# Mutating an antibody Fv against a Micrococcales transcriptional regulator

The target was a transcriptional regulator from Micrococcales.

Target sequence: MSAELDPVIHSPVRLRLLGLLTSVDSLEFGLARDELGVSDSTLSQASAALEQAGYVKPTKRRVGRSTRAWLAITDDGLLALRAYVAAIHEITGL

Starting Fv, with heavy (HC) and light (LC) chains each numbered sequentially: VH: EVQLQQSGTVLARPGASVKMSCEASGYSFILFLIHWLKKRPGQGLEWIGTIDPMNGKTSYNQRFKGKAKLTAVTSTSTAYMELSSLTNEDSAVYYCTRSRFVIYGSGRLEYWGQGTTLTVSS VL: DIQMTQTTSSLSASLGDRVTISCRASQDISNRLTWYQQKPDGTVKLLIYYADRLRSGVPSRFSGSGSGTDYSLTISNLEQEDVANYFCQQDYSLPLTFGGGTKLEIK

Folding the sequences together gives this model.
Amino acid sequence: MSAELDPVIHSPVRLRLLGLLTSVDSLEFGLARDELGVSDSTLSQASAALEQAGYVKPTKRRVGRSTRAWLAITDDGLLALRAYVAAIHEITGL
Amino acid sequence: EVQLQQSGTVLARPGASVKMSCEASGYSFILFLIHWLKKRPGQGLEWIGTIDPMNGKTSYNQRFKGKAKLTAVTSTSTAYMELSSLTNEDSAVYYCTRSRFVIYGSGRLEYWGQGTTLTVSS
Amino acid sequence: DIQMTQTTSSLSASLGDRVTISCRASQDISNRLTWYQQKPDGTVKLLIYYADRLRSGVPSRFSGSGSGTDYSLTISNLEQEDVANYFCQQDYSLPLTFGGGTKLEIK
Repeated sequence: MSAELDPVIHSPVRLRLLGLLTSVDSLEFGLARDELGVSDSTLSQASAALEQAGYVKPTKRRVGRSTRAWLAITDDGLLALRAYVAAIHEITGL
Repeated sequence: EVQLQQSGTVLARPGASVKMSCEASGYSFILFLIHWLKKRPGQGLEWIGTIDPMNGKTSYNQRFKGKAKLTAVTSTSTAYMELSSLTNEDSAVYYCTRSRFVIYGSGRLEYWGQGTTLTVSS
Repeated sequence: DIQMTQTTSSLSASLGDRVTISCRASQDISNRLTWYQQKPDGTVKLLIYYADRLRSGVPSRFSGSGSGTDYSLTISNLEQEDVANYFCQQDYSLPLTFGGGTKLEIK
């Protein structure tokens, strides 16, 4: 009966990134960085951890002559985040 | 491809009940929210309510509590809305829509069904 | 409930024009504003979310702007296929609420 928090999600930056990505099909890396108020390296580390867990996938898109990175939450990421929120409710009683 | 296929036009008498359907395909049904909307001629859209197919939990616009009942059947990927005690005011086009699950109780309506027309007449 | 107001109910413009459609919320909605296009055949497409973010697959001639209570949809280089009803929606709080729409016609 003890609730467990997914350690990949239980991080301020990774949780905030997943939450941001639930509301969009995908989000350009620079926009995500700016919205979260973090450095490139911090966002890159957070997105890499989530990608390794299968919760986020990066894609490349052409914008004019350049290629830019975009981030999207996966179905597994959505399911894991739903489970994380449920665990928070169980722990807090809310 | 994501699709929401709604049931056909309904003609009903005052006081009756109607149940309309919204069959989802092309995605994992339990991972997204289904919203129901009402559109009357000359009026804006009204949000009726939302169902989470994963657990069956619902949220209703206060104006539709007791009027609308939302259910979902995961084995057929189909959401339902039942309208009871019909009056002329219930004559409208009804849409089902899909949104992403969001932690902060709001969503954007990314995919729409084609609408179901309900006519209530004496 | 948060009231969403589009004061212009219809708009007529020429091909190639730039048009702006306004939407006002009865309170600050923190950019939780979505724009939809409903074509004459009844199909609805989400164009812009979070006030200014273009949905994938939507032409770049569409753009959104605004903050707080005042928001706008801009269509640049107007094309015949842009004949539609355009309406805004807030998802800041429940109930979800919608603007009354602005019908765009090409003259």

All structures and changes in binding described here were predicted, not measured.

## 1. HC p.Glu110Tyr

The HC p.Glu110Tyr variant was predicted to bind less strongly than the starting design, which remained the incumbent. HC Glu110, in CDR-H3, had sat near the like charge of target Asp25. Tyrosine removed that charge, but the variant could not be placed reliably on the target, so contacts did not explain the loss.

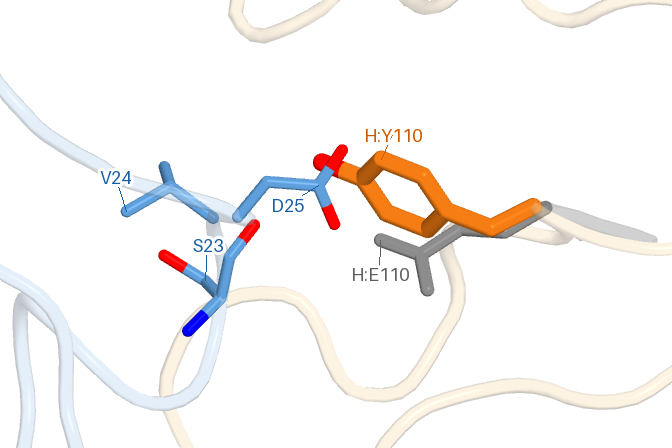
HC p.Glu110Tyr overlaid on the incumbent's pose, with the old side chain gray, the new one orange, and target Ser23, Val24 and Asp25 blue. These views use one predicted model apiece and draw its polar contacts as dashes; the text counts only contacts that most of the models share.

## 2. HC p.Phe101Gly

With HC p.Phe101Gly, affinity was expected to fall below the incumbent's. The CDR-H3 phenylalanine had rested against target Arg82, and no dependable pose emerged without it. Glycine both removes a packing surface and loosens a loop, and either could have hurt.

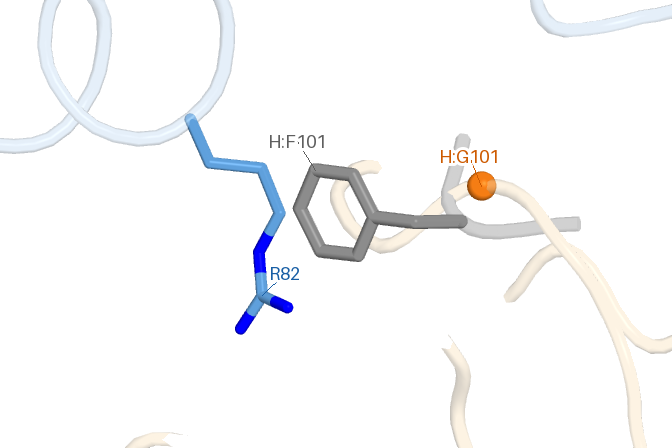
HC p.Phe101Gly beside target Arg82.

## 3. HC p.Ile103Leu

For HC p.Ile103Leu, modelled binding held roughly steady, and the incumbent stayed. In CDR-H3, isoleucine had packed against target Val85, whereas leucine only grazed it. The looser contact apparently cost little when the side chain kept its size and hydrophobicity.

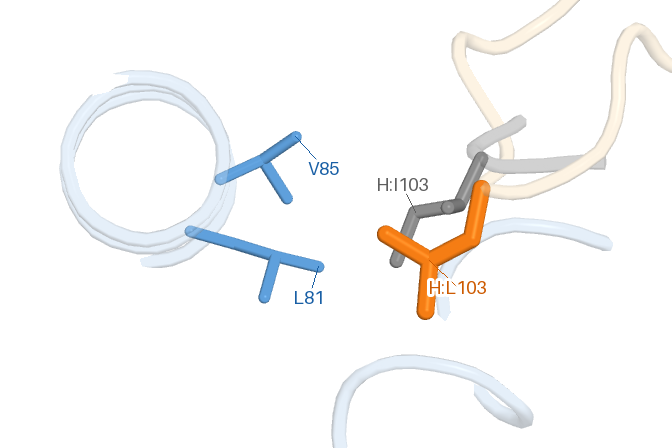
HC p.Ile103Leu with target Leu81 and Val85.

## 4. HC p.Ser28Tyr

Under HC p.Ser28Tyr, computed affinity moved down from the incumbent's. The CDR-H1 serine had hydrogen-bonded to Asp75 on a target helix. The much longer tyrosine may have fitted poorly there, although its placement was uncertain.

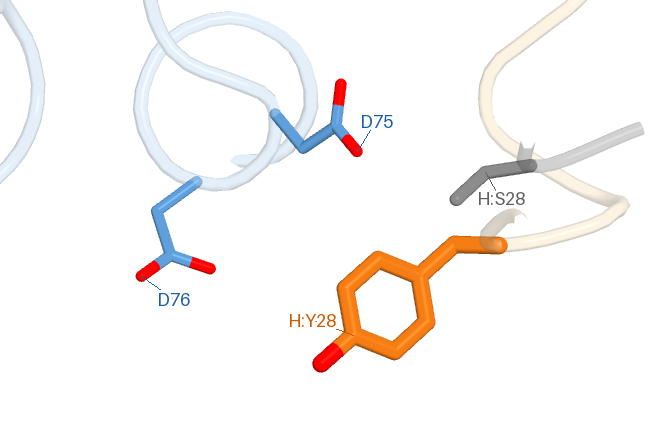
HC p.Ser28Tyr with target Asp75 and Asp76.

## 5. HC p.Arg100Lys

Between HC p.Arg100Lys and the incumbent, the predicted advantage went to the incumbent. HC Arg100, in CDR-H3, had lain along target Thr22 to Asp25, hydrogen-bonding to the Val24 backbone and forming a salt bridge with Asp25. Lysine kept the charge but gave no trustworthy pose. In these surroundings, its amine perhaps could not replace arginine's broad guanidinium group.

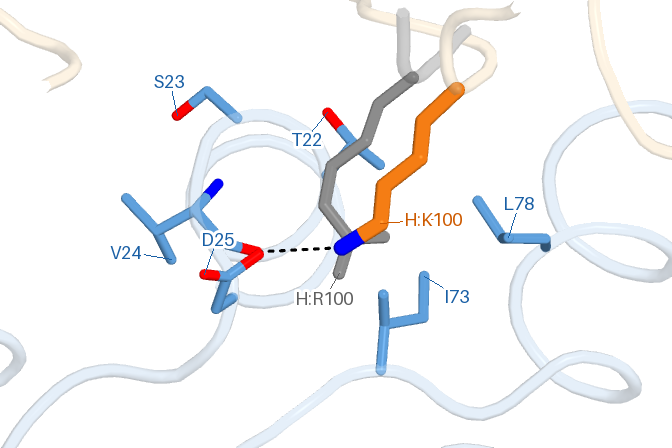
HC p.Arg100Lys with target Thr22 to Asp25, Ile73 and Leu78.

## 6. HC p.Arg100Lys + HC p.Tyr104Pro + HC p.Glu110Tyr

The variant carrying HC p.Arg100Lys + HC p.Tyr104Pro + HC p.Glu110Tyr bound less strongly than the incumbent in the prediction. Two mutations near target Asp25, each unfavorable alone, were joined by one at HC Tyr104, which had made no consistent target contact. Proline restricts the backbone and may have distorted CDR-H3, but the pose was unresolved and its effect was not isolated.

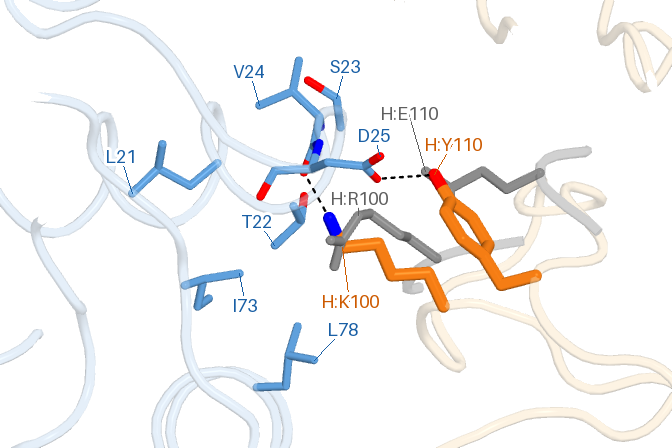
HC p.Arg100Lys + HC p.Glu110Tyr with target Leu21 to Asp25, Ile73 and Leu78.

## 7. HC p.Arg100Lys + LC p.Tyr49Asn + LC p.Arg55Lys

With HC p.Arg100Lys + LC p.Tyr49Asn + LC p.Arg55Lys, affinity was expected to decrease from the incumbent's. Besides HC Arg100, framework residue LC Tyr49 had leaned on target Val24, and LC Arg55 in CDR-L2 had brushed target Asp25. No reliable arrangement was found. Changing three neighbors of one target loop plausibly weakened the hold on it.

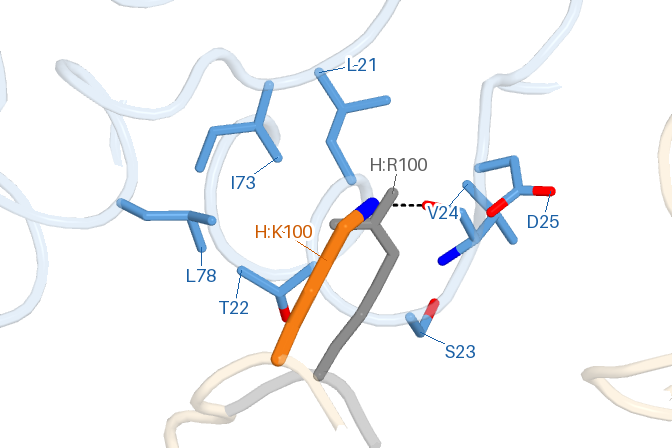
HC p.Arg100Lys with target Leu21 to Asp25, Ile73 and Leu78.

## 8. LC p.Tyr50Lys

For LC p.Tyr50Lys, predicted binding was about level with the incumbent, which was kept. Neither residue at this CDR-L2 position touched the target consistently. That probably explained the indifference, since the added positive charge found no steady partner.

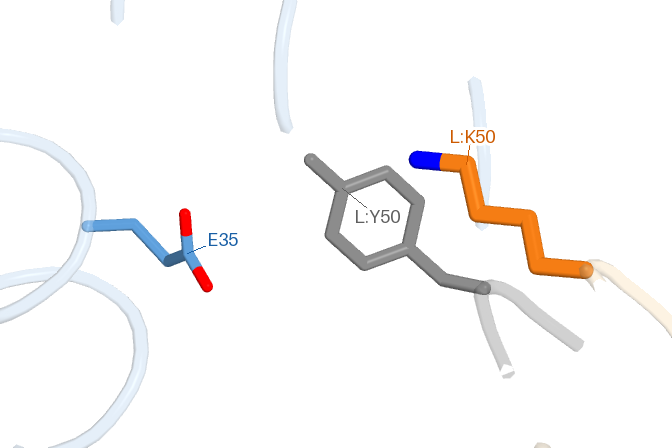
LC p.Tyr50Lys with target Glu35.

## 9. HC p.Asp52Ser + LC p.Arg53Leu + LC p.Ser56Ala

Under HC p.Asp52Ser + LC p.Arg53Leu + LC p.Ser56Ala, modelled affinity dropped below the incumbent's. HC Asp52 in CDR-H2 had formed a salt bridge with target Arg82, and LC Arg53 in CDR-L2 another with target Glu35. LC Ser56 had made no lasting contact. Losing both charge pairs was a likely cause, though the variant's geometry remained uncertain.

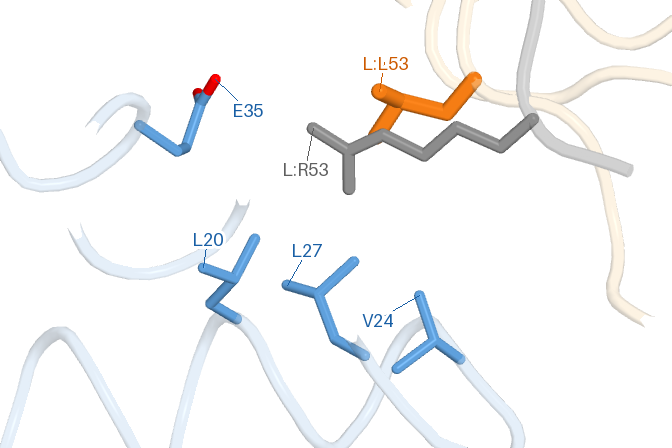
LC p.Arg53Leu with target Leu20, Val24, Leu27 and Glu35.

## 10. HC p.Arg100Leu + HC p.Ile103Met + LC p.Ser56Lys

Against HC p.Arg100Leu + HC p.Ile103Met + LC p.Ser56Lys, the incumbent had the advantage in predicted binding. Leucine could reproduce neither HC Arg100's hydrogen bond to target Val24 nor its salt bridge with target Asp25. Methionine replaced the isoleucine lying against target Val85, while LC Ser56 had no steady contact to lose. No convincing pose emerged, so blaming the missing polar interactions remained an inference.

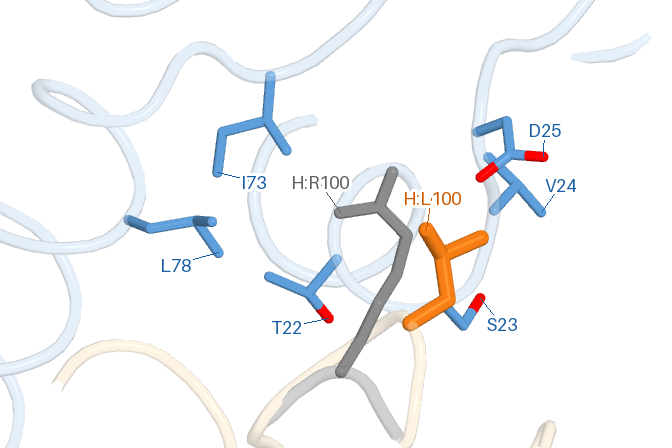
HC p.Arg100Leu overlaid on the incumbent's pose, with target Thr22 to Asp25, Ile73 and Leu78.

## 11. HC p.Arg100Lys + HC p.Glu110Tyr + LC p.Leu96Gly

The variant carrying HC p.Arg100Lys + HC p.Glu110Tyr + LC p.Leu96Gly was predicted to bind far more strongly than the incumbent, and replaced it. HC Lys100 gave up the salt bridge, hydrogen-bonded to the backbone of target Val24 and Asp25, and packed against target Thr22, Ile73 and Leu78. HC Tyr110 lay against target Val24 and Asp25, replacing a like-charge encounter with packing. LC position 96, in CDR-L3, had no steady target contact before or after.

Elsewhere, HC Phe101 reached target Val85, and HC Tyr111 hydrogen-bonded to target Asp25. LC Arg32 took over from LC Arg53 as the salt-bridge partner of target Glu35, while HC Ser28 lost its bond to target Asp75.

Both HC mutations had fared worse singly, and also together alongside HC p.Tyr104Pro. The glycine may have given CDR-H3 room to settle differently, but it was never tested alone, so the credit belonged to the combination.

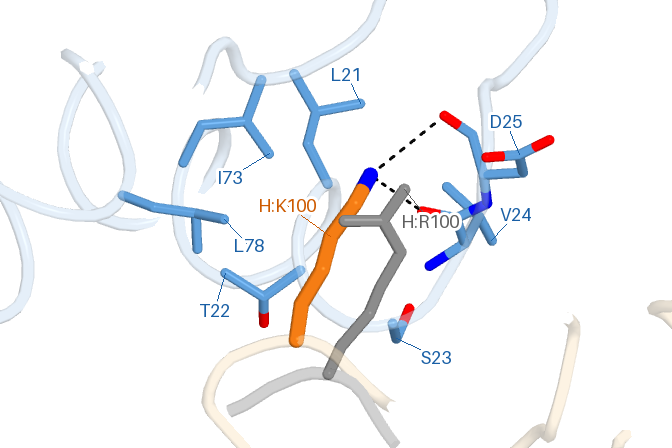
HC p.Arg100Lys with target Leu21 to Asp25, Ile73 and Leu78.

## 12. HC p.Phe32Val + HC p.Arg108Val + LC p.Tyr50Pro

With HC p.Phe32Val + HC p.Arg108Val + LC p.Tyr50Pro, affinity was expected to fall far below the new incumbent's. HC Phe32 in CDR-H1 had rested on target Leu78, and HC Arg108 in CDR-H3 had hydrogen-bonded to the backbone and side chain of target Ser23. LC Tyr50, unengaged earlier, had by then come to lie against target Leu31 and Glu35. The variant had no dependable pose, possibly because two aromatic surfaces and a polar side chain vanished together.

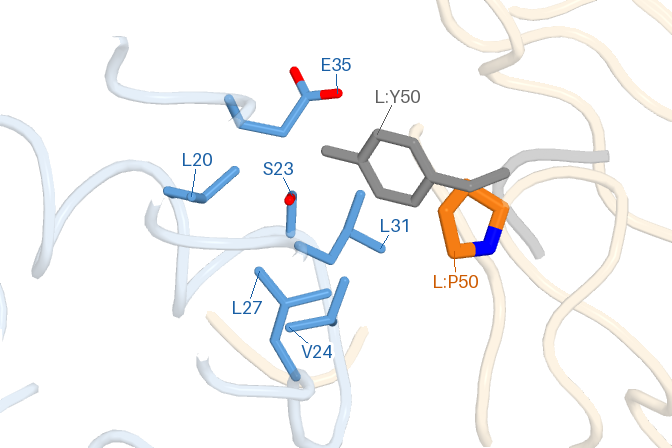
LC p.Tyr50Pro overlaid on the incumbent's pose, with target Leu20, Ser23, Val24, Leu27, Leu31 and Glu35.

## 13. HC p.Arg108Ser

For HC p.Arg108Ser, computed binding improved, and this variant became the incumbent. Arginine's hydrogen bonds to target Ser23 gave way to a bond between the two backbones, which needs no long side chain. HC Lys100 gained a hydrogen bond to the backbone of target Leu21, and HC Ile103 gained packing against target Leu81 and Val85.

Salt bridges from LC Arg32 to target Glu35 and from LC Arg55 to target Asp25 were lost. The smaller residue seemingly allowed a closer fit that outweighed them.

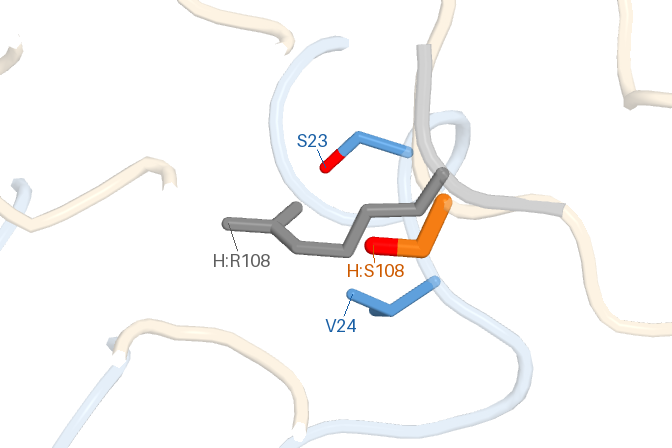
HC p.Arg108Ser with target Ser23 and Val24.

## 14. HC p.Asn55Leu

Under HC p.Asn55Leu, predicted affinity hardly moved, and the incumbent stood. Both residues at this CDR-H2 position only skimmed target Arg82, suggesting a peripheral site where polarity mattered little.

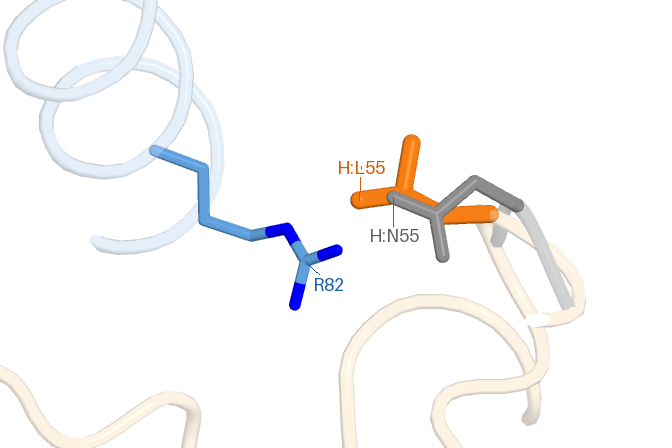
HC p.Asn55Leu beside target Arg82.

## 15. HC p.Asp52Asn + HC p.Ile103Thr + LC p.Tyr50Arg

Between HC p.Asp52Asn + HC p.Ile103Thr + LC p.Tyr50Arg and the incumbent, modelled binding favored the incumbent by a wide margin. Asparagine removed the charge paired with target Arg82, and threonine offered less hydrophobic surface for target Leu81 and Val85. Arginine replaced a ring that had packed against target Leu20, Val24, Leu27, Leu31 and Glu35, a mostly nonpolar patch. Any of these could have contributed, and the variant could not be positioned with confidence.

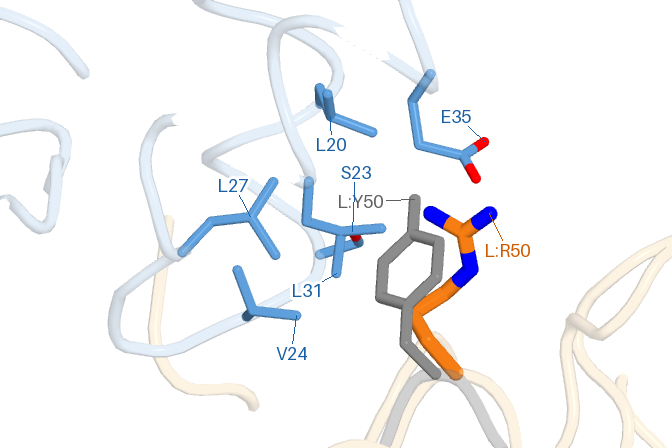
LC p.Tyr50Arg overlaid on the incumbent's pose, with target Leu20, Ser23, Val24, Leu27, Leu31 and Glu35.

## Final design

Variant 13 was the best overall, carrying HC p.Arg100Lys + HC p.Arg108Ser + HC p.Glu110Tyr + LC p.Leu96Gly. It was predicted to bind far better than the starting design, with moderate confidence in its interface.

Final sequence: VH: EVQLQQSGTVLARPGASVKMSCEASGYSFILFLIHWLKKRPGQGLEWIGTIDPMNGKTSYNQRFKGKAKLTAVTSTSTAYMELSSLTNEDSAVYYCTRSKFVIYGSGSLYYWGQGTTLTVSS VL: DIQMTQTTSSLSASLGDRVTISCRASQDISNRLTWYQQKPDGTVKLLIYYADRLRSGVPSRFSGSGSGTDYSLTISNLEQEDVANYFCQQDYSLPGTFGGGTKLEIK

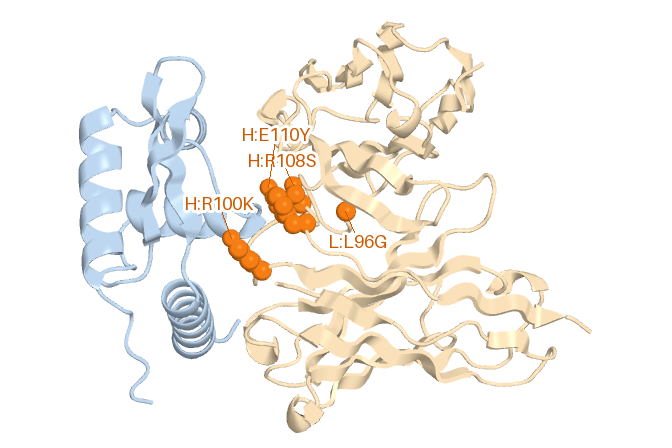
The final complex, with the target pale blue, the binder pale orange, and side chains that differ from the start as orange spheres.

## What the predictions favored

Around target Leu21 to Asp25, the predictions favored backbone recognition by CDR-H3, with lysine at HC 100 and a small serine at HC 108. Tyrosines at HC 110, HC 111 and LC 49 surrounded target Val24 and Asp25. HC Lys100 and Tyr110 were favored only when introduced together with LC Gly96.

Along the target helix from Asp75 to Val85, the best design used hydrophobic HC Leu31, Phe32, Met54, Phe101 and Ile103, with acidic HC Asp52 opposite target Arg82. Aromatic LC Tyr50 covered the patch around target Leu27 and Leu31, and LC Arg53 paired with target Glu28.

The predictions argued against glycine at HC 101, tyrosine at HC 28, and combinations that stripped engaged aromatic rings or the charge at HC 52. They also cautioned against assuming that a tolerant position would stay free: LC Tyr50 was replaceable at first, yet packed broadly against the target in the final design.